Researcher: The target is precorrin methylase from Rhodobacterales, possibly a single domain of it, and the binder is a nanobody.

Target: MKIAGIGFRSGATIGSVLDAMERAGATGLRRLAVPAAKRDDPLISELIAQGFEVTPIPCETLARIATPTQSRISLHVYGTGSVAEACALAAGANSRLLVVRVVSADRMATAALAETGENS

Starting nanobody: EVQLVESGGGLVQAGGSLRLSCAASGSNFRTSIHRWYRQAPGKQRELVASIISGWGPAYVDSVKGRFTISRDNAENTLYLQMNSLKPEDTAVYYCWDKDIRTNGPGYWGQGTQVTVSS

In silico complex, binder last:
């Protein structure tokens, strides 16, 4: 089962998230993982209203996850190299990345794609 | 600047069908989210269906299998096909348009009344 991990900056639009997902090859995918710190952002309500299933990932979980890509902002804010990758990996058991972090054209959102449900 | 005009409401017997239309002007229609909402007397306005290009439609459970949202990008028109209507579907139906590239509240139509009699 596939899931997209999503990071976004204050002021991102639903278009920012959808663009990042499309660039990650996740067009049509409705399972999302986001940082729990963003749970109350109006963008999350908009995504849920569009039929997205949004799983919030606790910050302590994100901080434990090693990621292939790194950003200074993600390290400062979440303690992980990439919040999008960490969210995608954390959302299910035995996850692996299919697509590492990509950035929307407006640079307001990031997406990564993971697959879950395989054994160890 | 976006203006939305609903039409196609009316009185119909239970089990019947209606097709609602929403004509949009001034919209970036192709890059917008489109939704139908409804509001029954004494109740809060509730989402019925939504559509976004590339992700297809979504429906609330109470209308799945009975209602179909669609749109015609060439005519800038949003539709709601309502089949197997029930008295519980009686409400004012509103269309809604929001450009996915903005964080504004979106734009509402004035509503069209749907009344389903038993």
């Amino acid at each position: 089962m596939k899931i997209a991990g999503i990071g976004f900056r204050s002021g991102a639009t639903i278009g920012s998230v959808l663009d990042a997902m499309e660039r990650a090859g996740a067009t049509g995918l409705r399972r999302l993982a986001v940082p729990a710190a963003k749970r109350d952002d109006p963008l999350i309500s908009e995504l849920i209203a569009q039929g997205f299933e949004v799983t919030p990932i606790p910050c302590e979980t994100l901080a434990r996850i090693a990621t292939p890509t790194q950003s200074r902002i993600s390290l400062h804010v979440y303690g992980t190299g990439s919040v999008a990758e960490a969210c995608a990996l954390a959302a299910g058991a035995n996850s692996r990345l299919l697509v590492v972090r990509v950035v929307s054209a407006d640079r307001m959102a990031t997406a990564a794609l993971a697959e879950t449900g395989e054994n160890s | 600047e976006v203006q939305l005009v609903e039409s196609g409401g009316g009185l119909v017997q239970a089990g019947g069908s209606l097709r609602l239309s929403c004509a949009a002007s001034g919209s970036n229609f192709r890059t917008s989210i489109h939704r139908w909402y409804r509001q029954a007397p004494g109740k809060q306005r509730e989402l019925v269906a939504s559509i976004i290009s590339g992700w297809g439609p979504a429906y609330v459970d109470s209308v799945k299998g009975r209602f179909t949202i669609s749109r015609d990008n060439a005519e800038n028109t949003l539709y709601l096909q309502m089949n197997s209507l029930k008295p519980e579907d009686t409400a004012v139906y509103y269309c809604w348009d929001k450009d996915i590239r903005t964080n504004g509240p979106g734009y509402w139509g004035q509503g069209t009344q749907v009344t389903v009699s038993s």

How does it sit?

Modeller: All structures and binding outcomes here are computed predictions, not measurements. Numbering is sequential along each chain, not an antibody scheme.

In CDR1, I33 rests against target I14 and Q50. In CDR2, I52 meets target L18 and Q50, W55 lies against L18, M21, T27, G28 and F52, and the backbones of W55 and G56 hydrogen-bond to target R30. In CDR3, K98 forms a salt bridge with target E46, while I100 and N103 engage the target stretch from G11 to G15.

Researcher: Taking that as the incumbent, what does N to H at position 103 do?

Modeller: The design ranks worse. Histidine keeps the hydrogen bond to the target's G11 backbone and the contact with T13, but binder K98 loses its salt bridge. The ring may nudge CDR3 out of place.

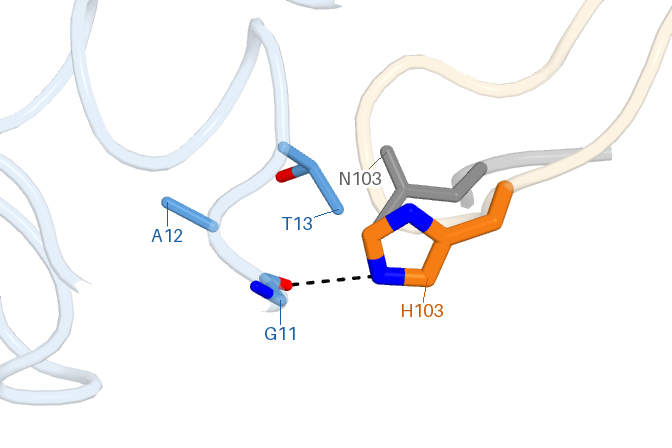
N to H at position 103 near target G11, A12 and T13, with the old side chain gray, the new one orange and target residues blue. Here and below, any dashes link polar atoms that lie close in one sampled model; the text goes by what most predictions agree on, which may be fewer bonds.

Researcher: And I to F at position 33?

Modeller: Predicted affinity falls. Phenylalanine touches target I14 and Q50 just as isoleucine does, so the contacts leave the drop unexplained.

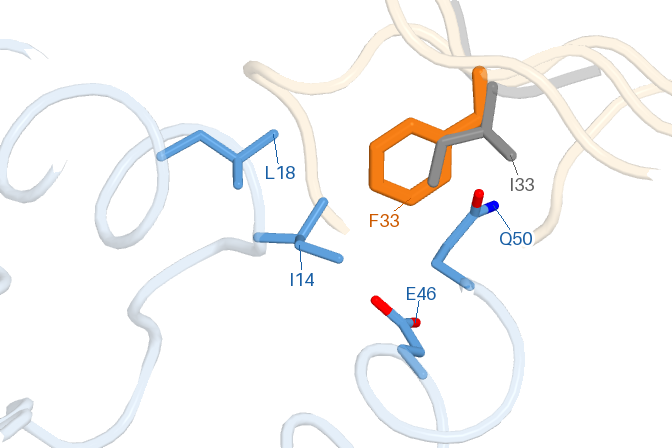
I to F at position 33, with target I14, L18, E46 and Q50.

Researcher: What about R to H at position 35?

Modeller: It comes out behind in the prediction. This CDR1 arginine only grazes target E46, A49 and Q50, yet the histidine design cannot be placed reliably. Arginine's reach and charge may matter near the acidic E46.

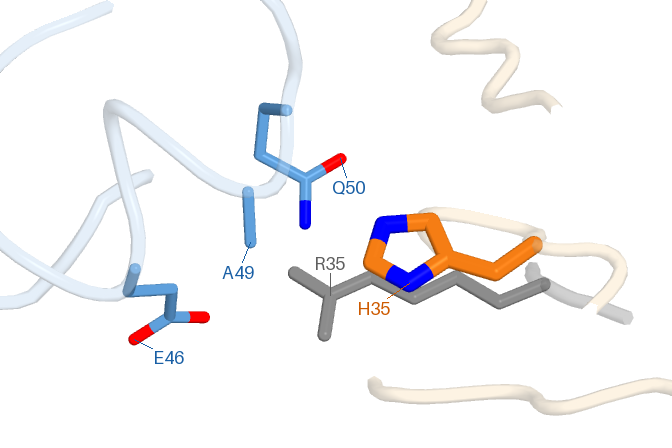
R to H at position 35, with target E46, A49 and Q50.

Researcher: G to K at position 56?

Modeller: The predicted effect is negative. Glycine's backbone bonds to target R30, whereas lysine leaves the pose uncertain. A side chain may strain this turn, and a positive one could also repel R30.

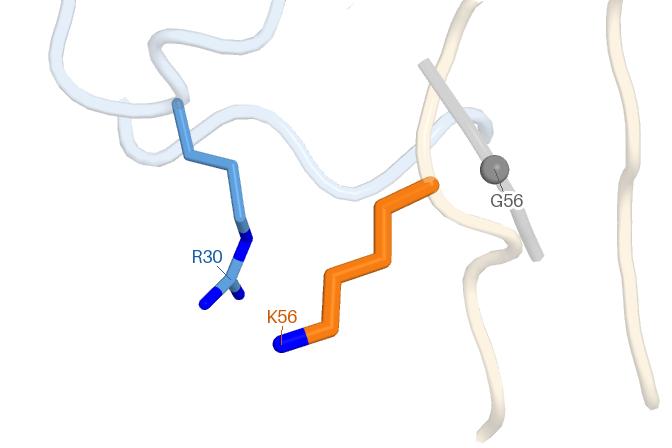
G to K at position 56, with target R30.

Researcher: How does K to F at position 98 fare?

Modeller: It ranks far worse, with no dependable binding geometry. Phenylalanine cannot replace lysine's salt bridge to target E46, which suggests that charge pair is an anchor.

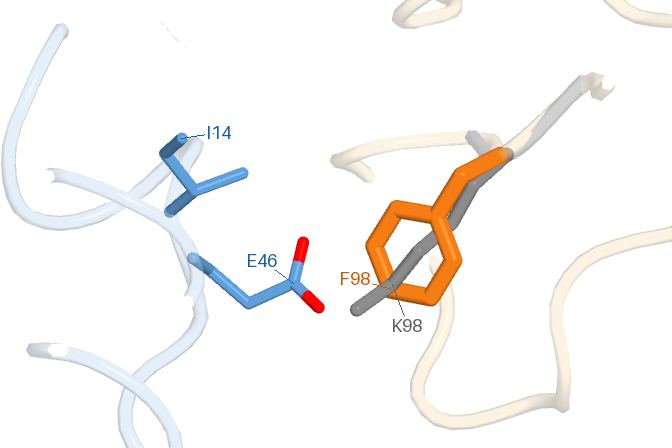
K to F at position 98, laid onto the earlier design's pose, with target I14 and E46.

Researcher: N to D at position 103?

Modeller: Predicted affinity decreases, and the placement becomes doubtful. Aspartate has a similar shape but lacks the amide hydrogens asparagine probably donates to the target's G11 backbone.

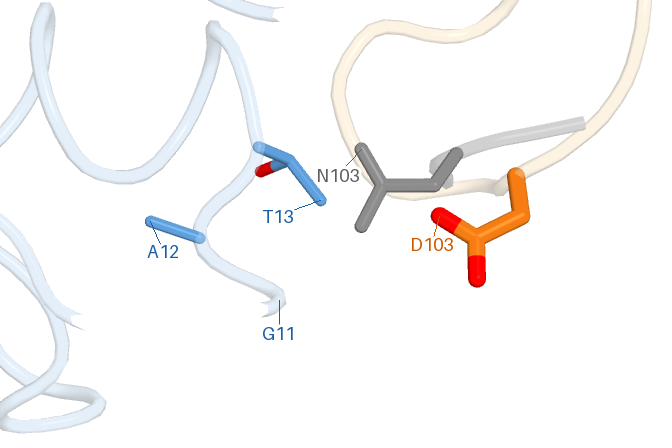
N to D at position 103, with target G11, A12 and T13.

Researcher: What happens with I to S at position 52?

Modeller: Predicted affinity falls sharply, and no trustworthy pose emerges. Isoleucine nestles against target L18 and Q50, and serine is probably too small and polar to cover that surface.

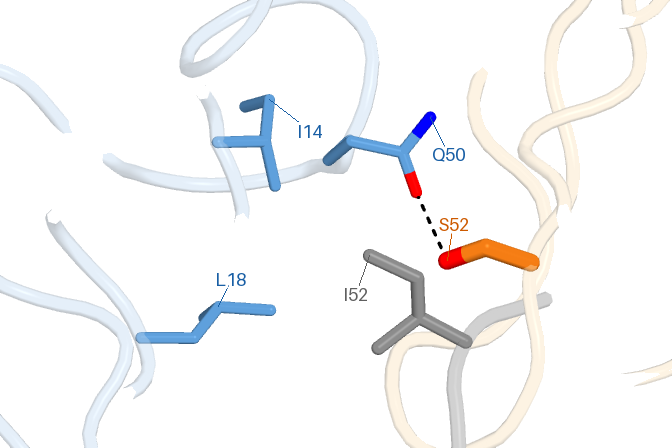
I to S at position 52, with target I14, L18 and Q50.

Researcher: And N to Y at position 103?

Modeller: This design comes out far behind in the prediction, its orientation unresolved. The large ring may not fit where asparagine meets target G11 and T13.

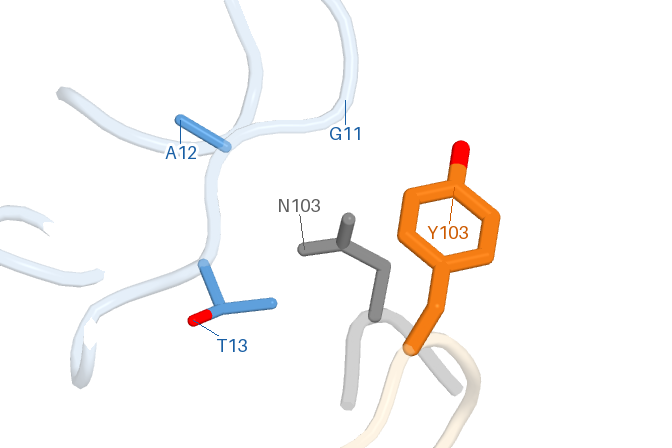
N to Y at position 103, with target G11, A12 and T13.

Researcher: What about G to L at position 54?

Modeller: It ranks better and becomes the incumbent. Glycine only brushes target T27 and G28, while leucine settles against T27, and the backbone of binder P57 gains a hydrogen bond to target R30. A nonpolar side chain seems to fill unused space here.

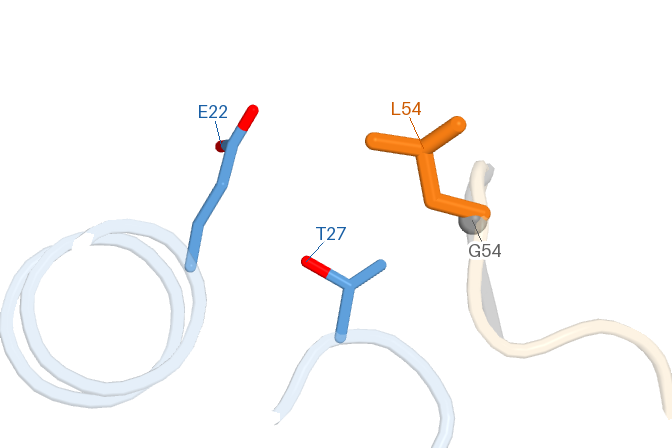
G to L at position 54, with target E22 and T27.

Researcher: With L54 in place, I to V at position 100?

Modeller: The predicted effect is negative. Valine keeps the backbone bonds to target T13 and G15 and the contacts with I14 and G15, but the binder's framework residue L47 loses touch with target A49. The smaller side chain may shift how the nanobody sits.

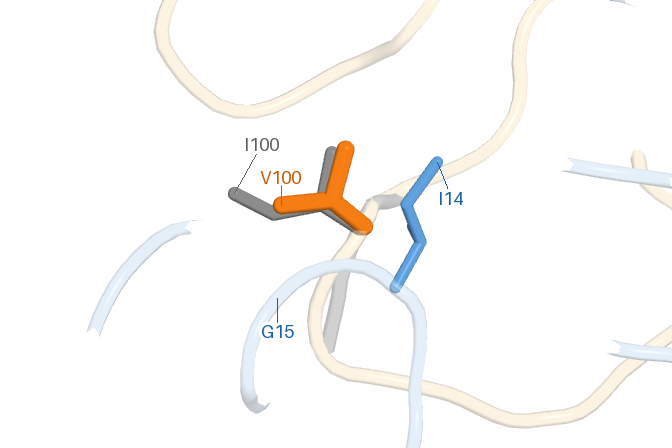
I to V at position 100, with target I14 and G15.

Researcher: N to K at position 103?

Modeller: The design ranks worse. Lysine touches target G11 but moves the hydrogen bond from that residue's backbone to A12's. Binder L47, P57 and K98 also lose their links to target A49, R30 and E46, respectively, so the disturbance appears to spread.

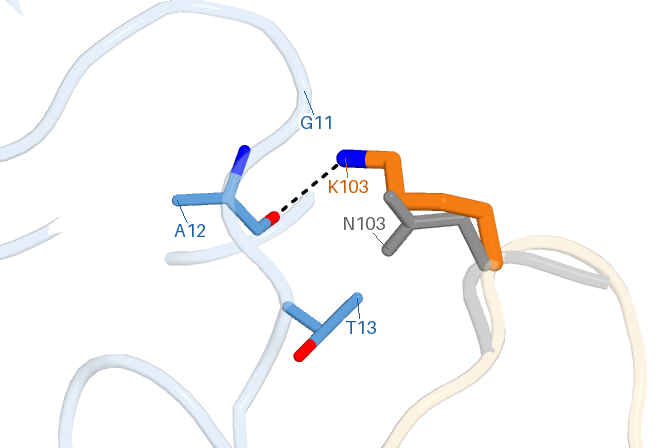
N to K at position 103, with target G11, A12 and T13.

Researcher: How about G to S at position 56?

Modeller: Predicted affinity decreases. Serine retains the backbone bond to target R30, but its neighbours W55 and P57 lose theirs. Together with the lysine result, this suggests the turn needs glycine's conformational freedom.

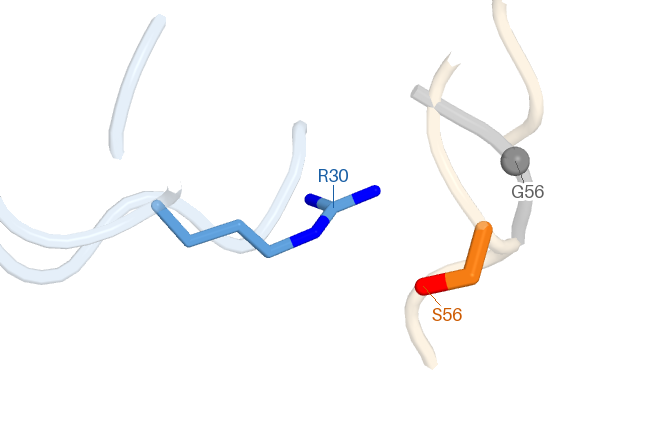
G to S at position 56, with target R30.

Researcher: What does I to Y at position 33 do?

Modeller: Predicted affinity rises, making this the incumbent. Tyrosine keeps the contacts with target I14 and Q50 and adds a hydrogen bond to E46, while binder R35 gains one to the E46 backbone. Phenylalanine's result points to the hydroxyl as the useful part, though that design also lacks L54.

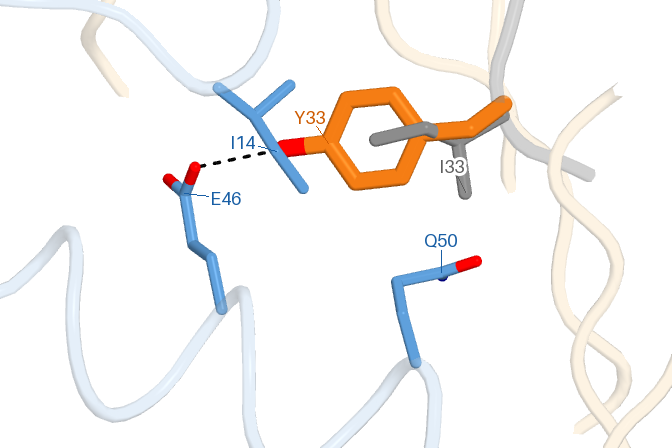
I to Y at position 33, with target I14, E46 and Q50.

Researcher: Now that Y33 and L54 are present, N to Y at position 103?

Modeller: It ranks far worse here too. Tyrosine leans on target G11 without asparagine's hydrogen bond, and the salt bridge from binder K98 disappears. Bulk here again seems to unsettle CDR3.

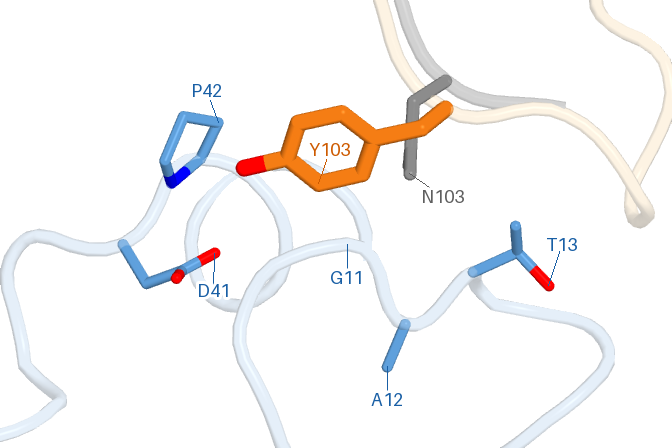
N to Y at position 103, with target G11, A12, T13, D41 and P42.

Researcher: K to Q at position 98?

Modeller: The predicted effect is strongly negative, and the pose is unreliable. Glutamine is polar but neutral, so, as with phenylalanine, the likely problem is the missing charge opposite target E46.

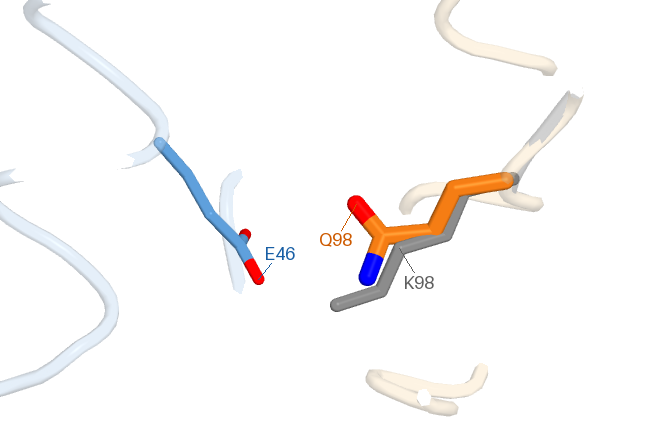
K to Q at position 98, laid onto the earlier design's pose, with target E46.

Researcher: And I to V at position 52?

Modeller: Predicted affinity falls steeply. The incumbent's isoleucine spans target I14 and L18, but valine reaches only L18, and binder R35 loses its bond to the target's E46 backbone. Size seems to matter here as well as hydrophobicity.

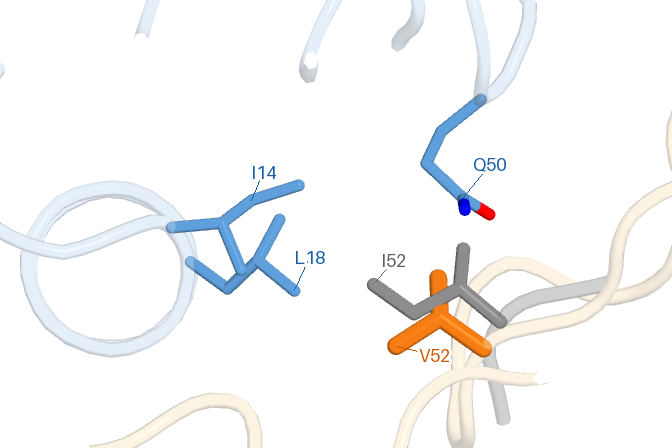
I to V at position 52, with target I14, L18 and Q50.

Researcher: What about L to P at position 54?

Modeller: It comes out ahead in the prediction and becomes the incumbent. Both residues lie against target E22 and T27, and binder R35 gains a hydrogen bond to target Q50. Proline may stiffen CDR2 in a suitable shape while preserving the contact leucine provides.

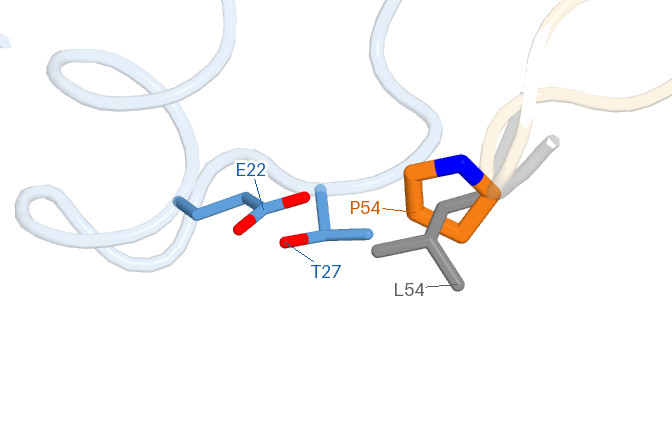
L to P at position 54, with target E22 and T27.

Researcher: Which design is best overall?

Modeller: The one carrying two replacements, I to Y at position 33 and G to P at position 54, the latter by way of leucine. It ranks far better than the start, and its interface is predicted with confidence.

Final nanobody: EVQLVESGGGLVQAGGSLRLSCAASGSNFRTSYHRWYRQAPGKQRELVASIISPWGPAYVDSVKGRFTISRDNAENTLYLQMNSLKPEDTAVYYCWDKDIRTNGPGYWGQGTQVTVSS

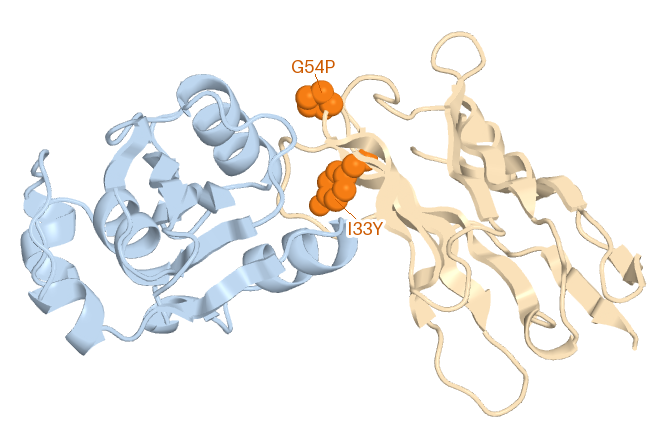
The whole final complex, with the target pale blue, the binder pale orange and side chains that differ from the start as orange spheres.

Researcher: So what does this target want from a binder?

Modeller: The predictions favor a positive charge and hydrogen-bond donors around target E46, supplied by K98, R35 and Y33. Beside them, they favor full-length isoleucines: I52 against target I14, L18 and Q50, and I100 along I14 and G15.

In CDR2, they favor proline at position 54, against target E22 and T27, and glycine at 56, by target R30. Between these, W55 covers a broad patch including target L18, M21 and F52, though no replacement tests it. At position 103 they favor asparagine's compact amide, bonded to the target backbone at G11 and A12.

The changes to avoid, on these predictions, are removing the charge at 98 or 35, shrinking either isoleucine, adding a side chain at 56, putting a ring without a hydroxyl at 33, and placing bulk or charge at 103.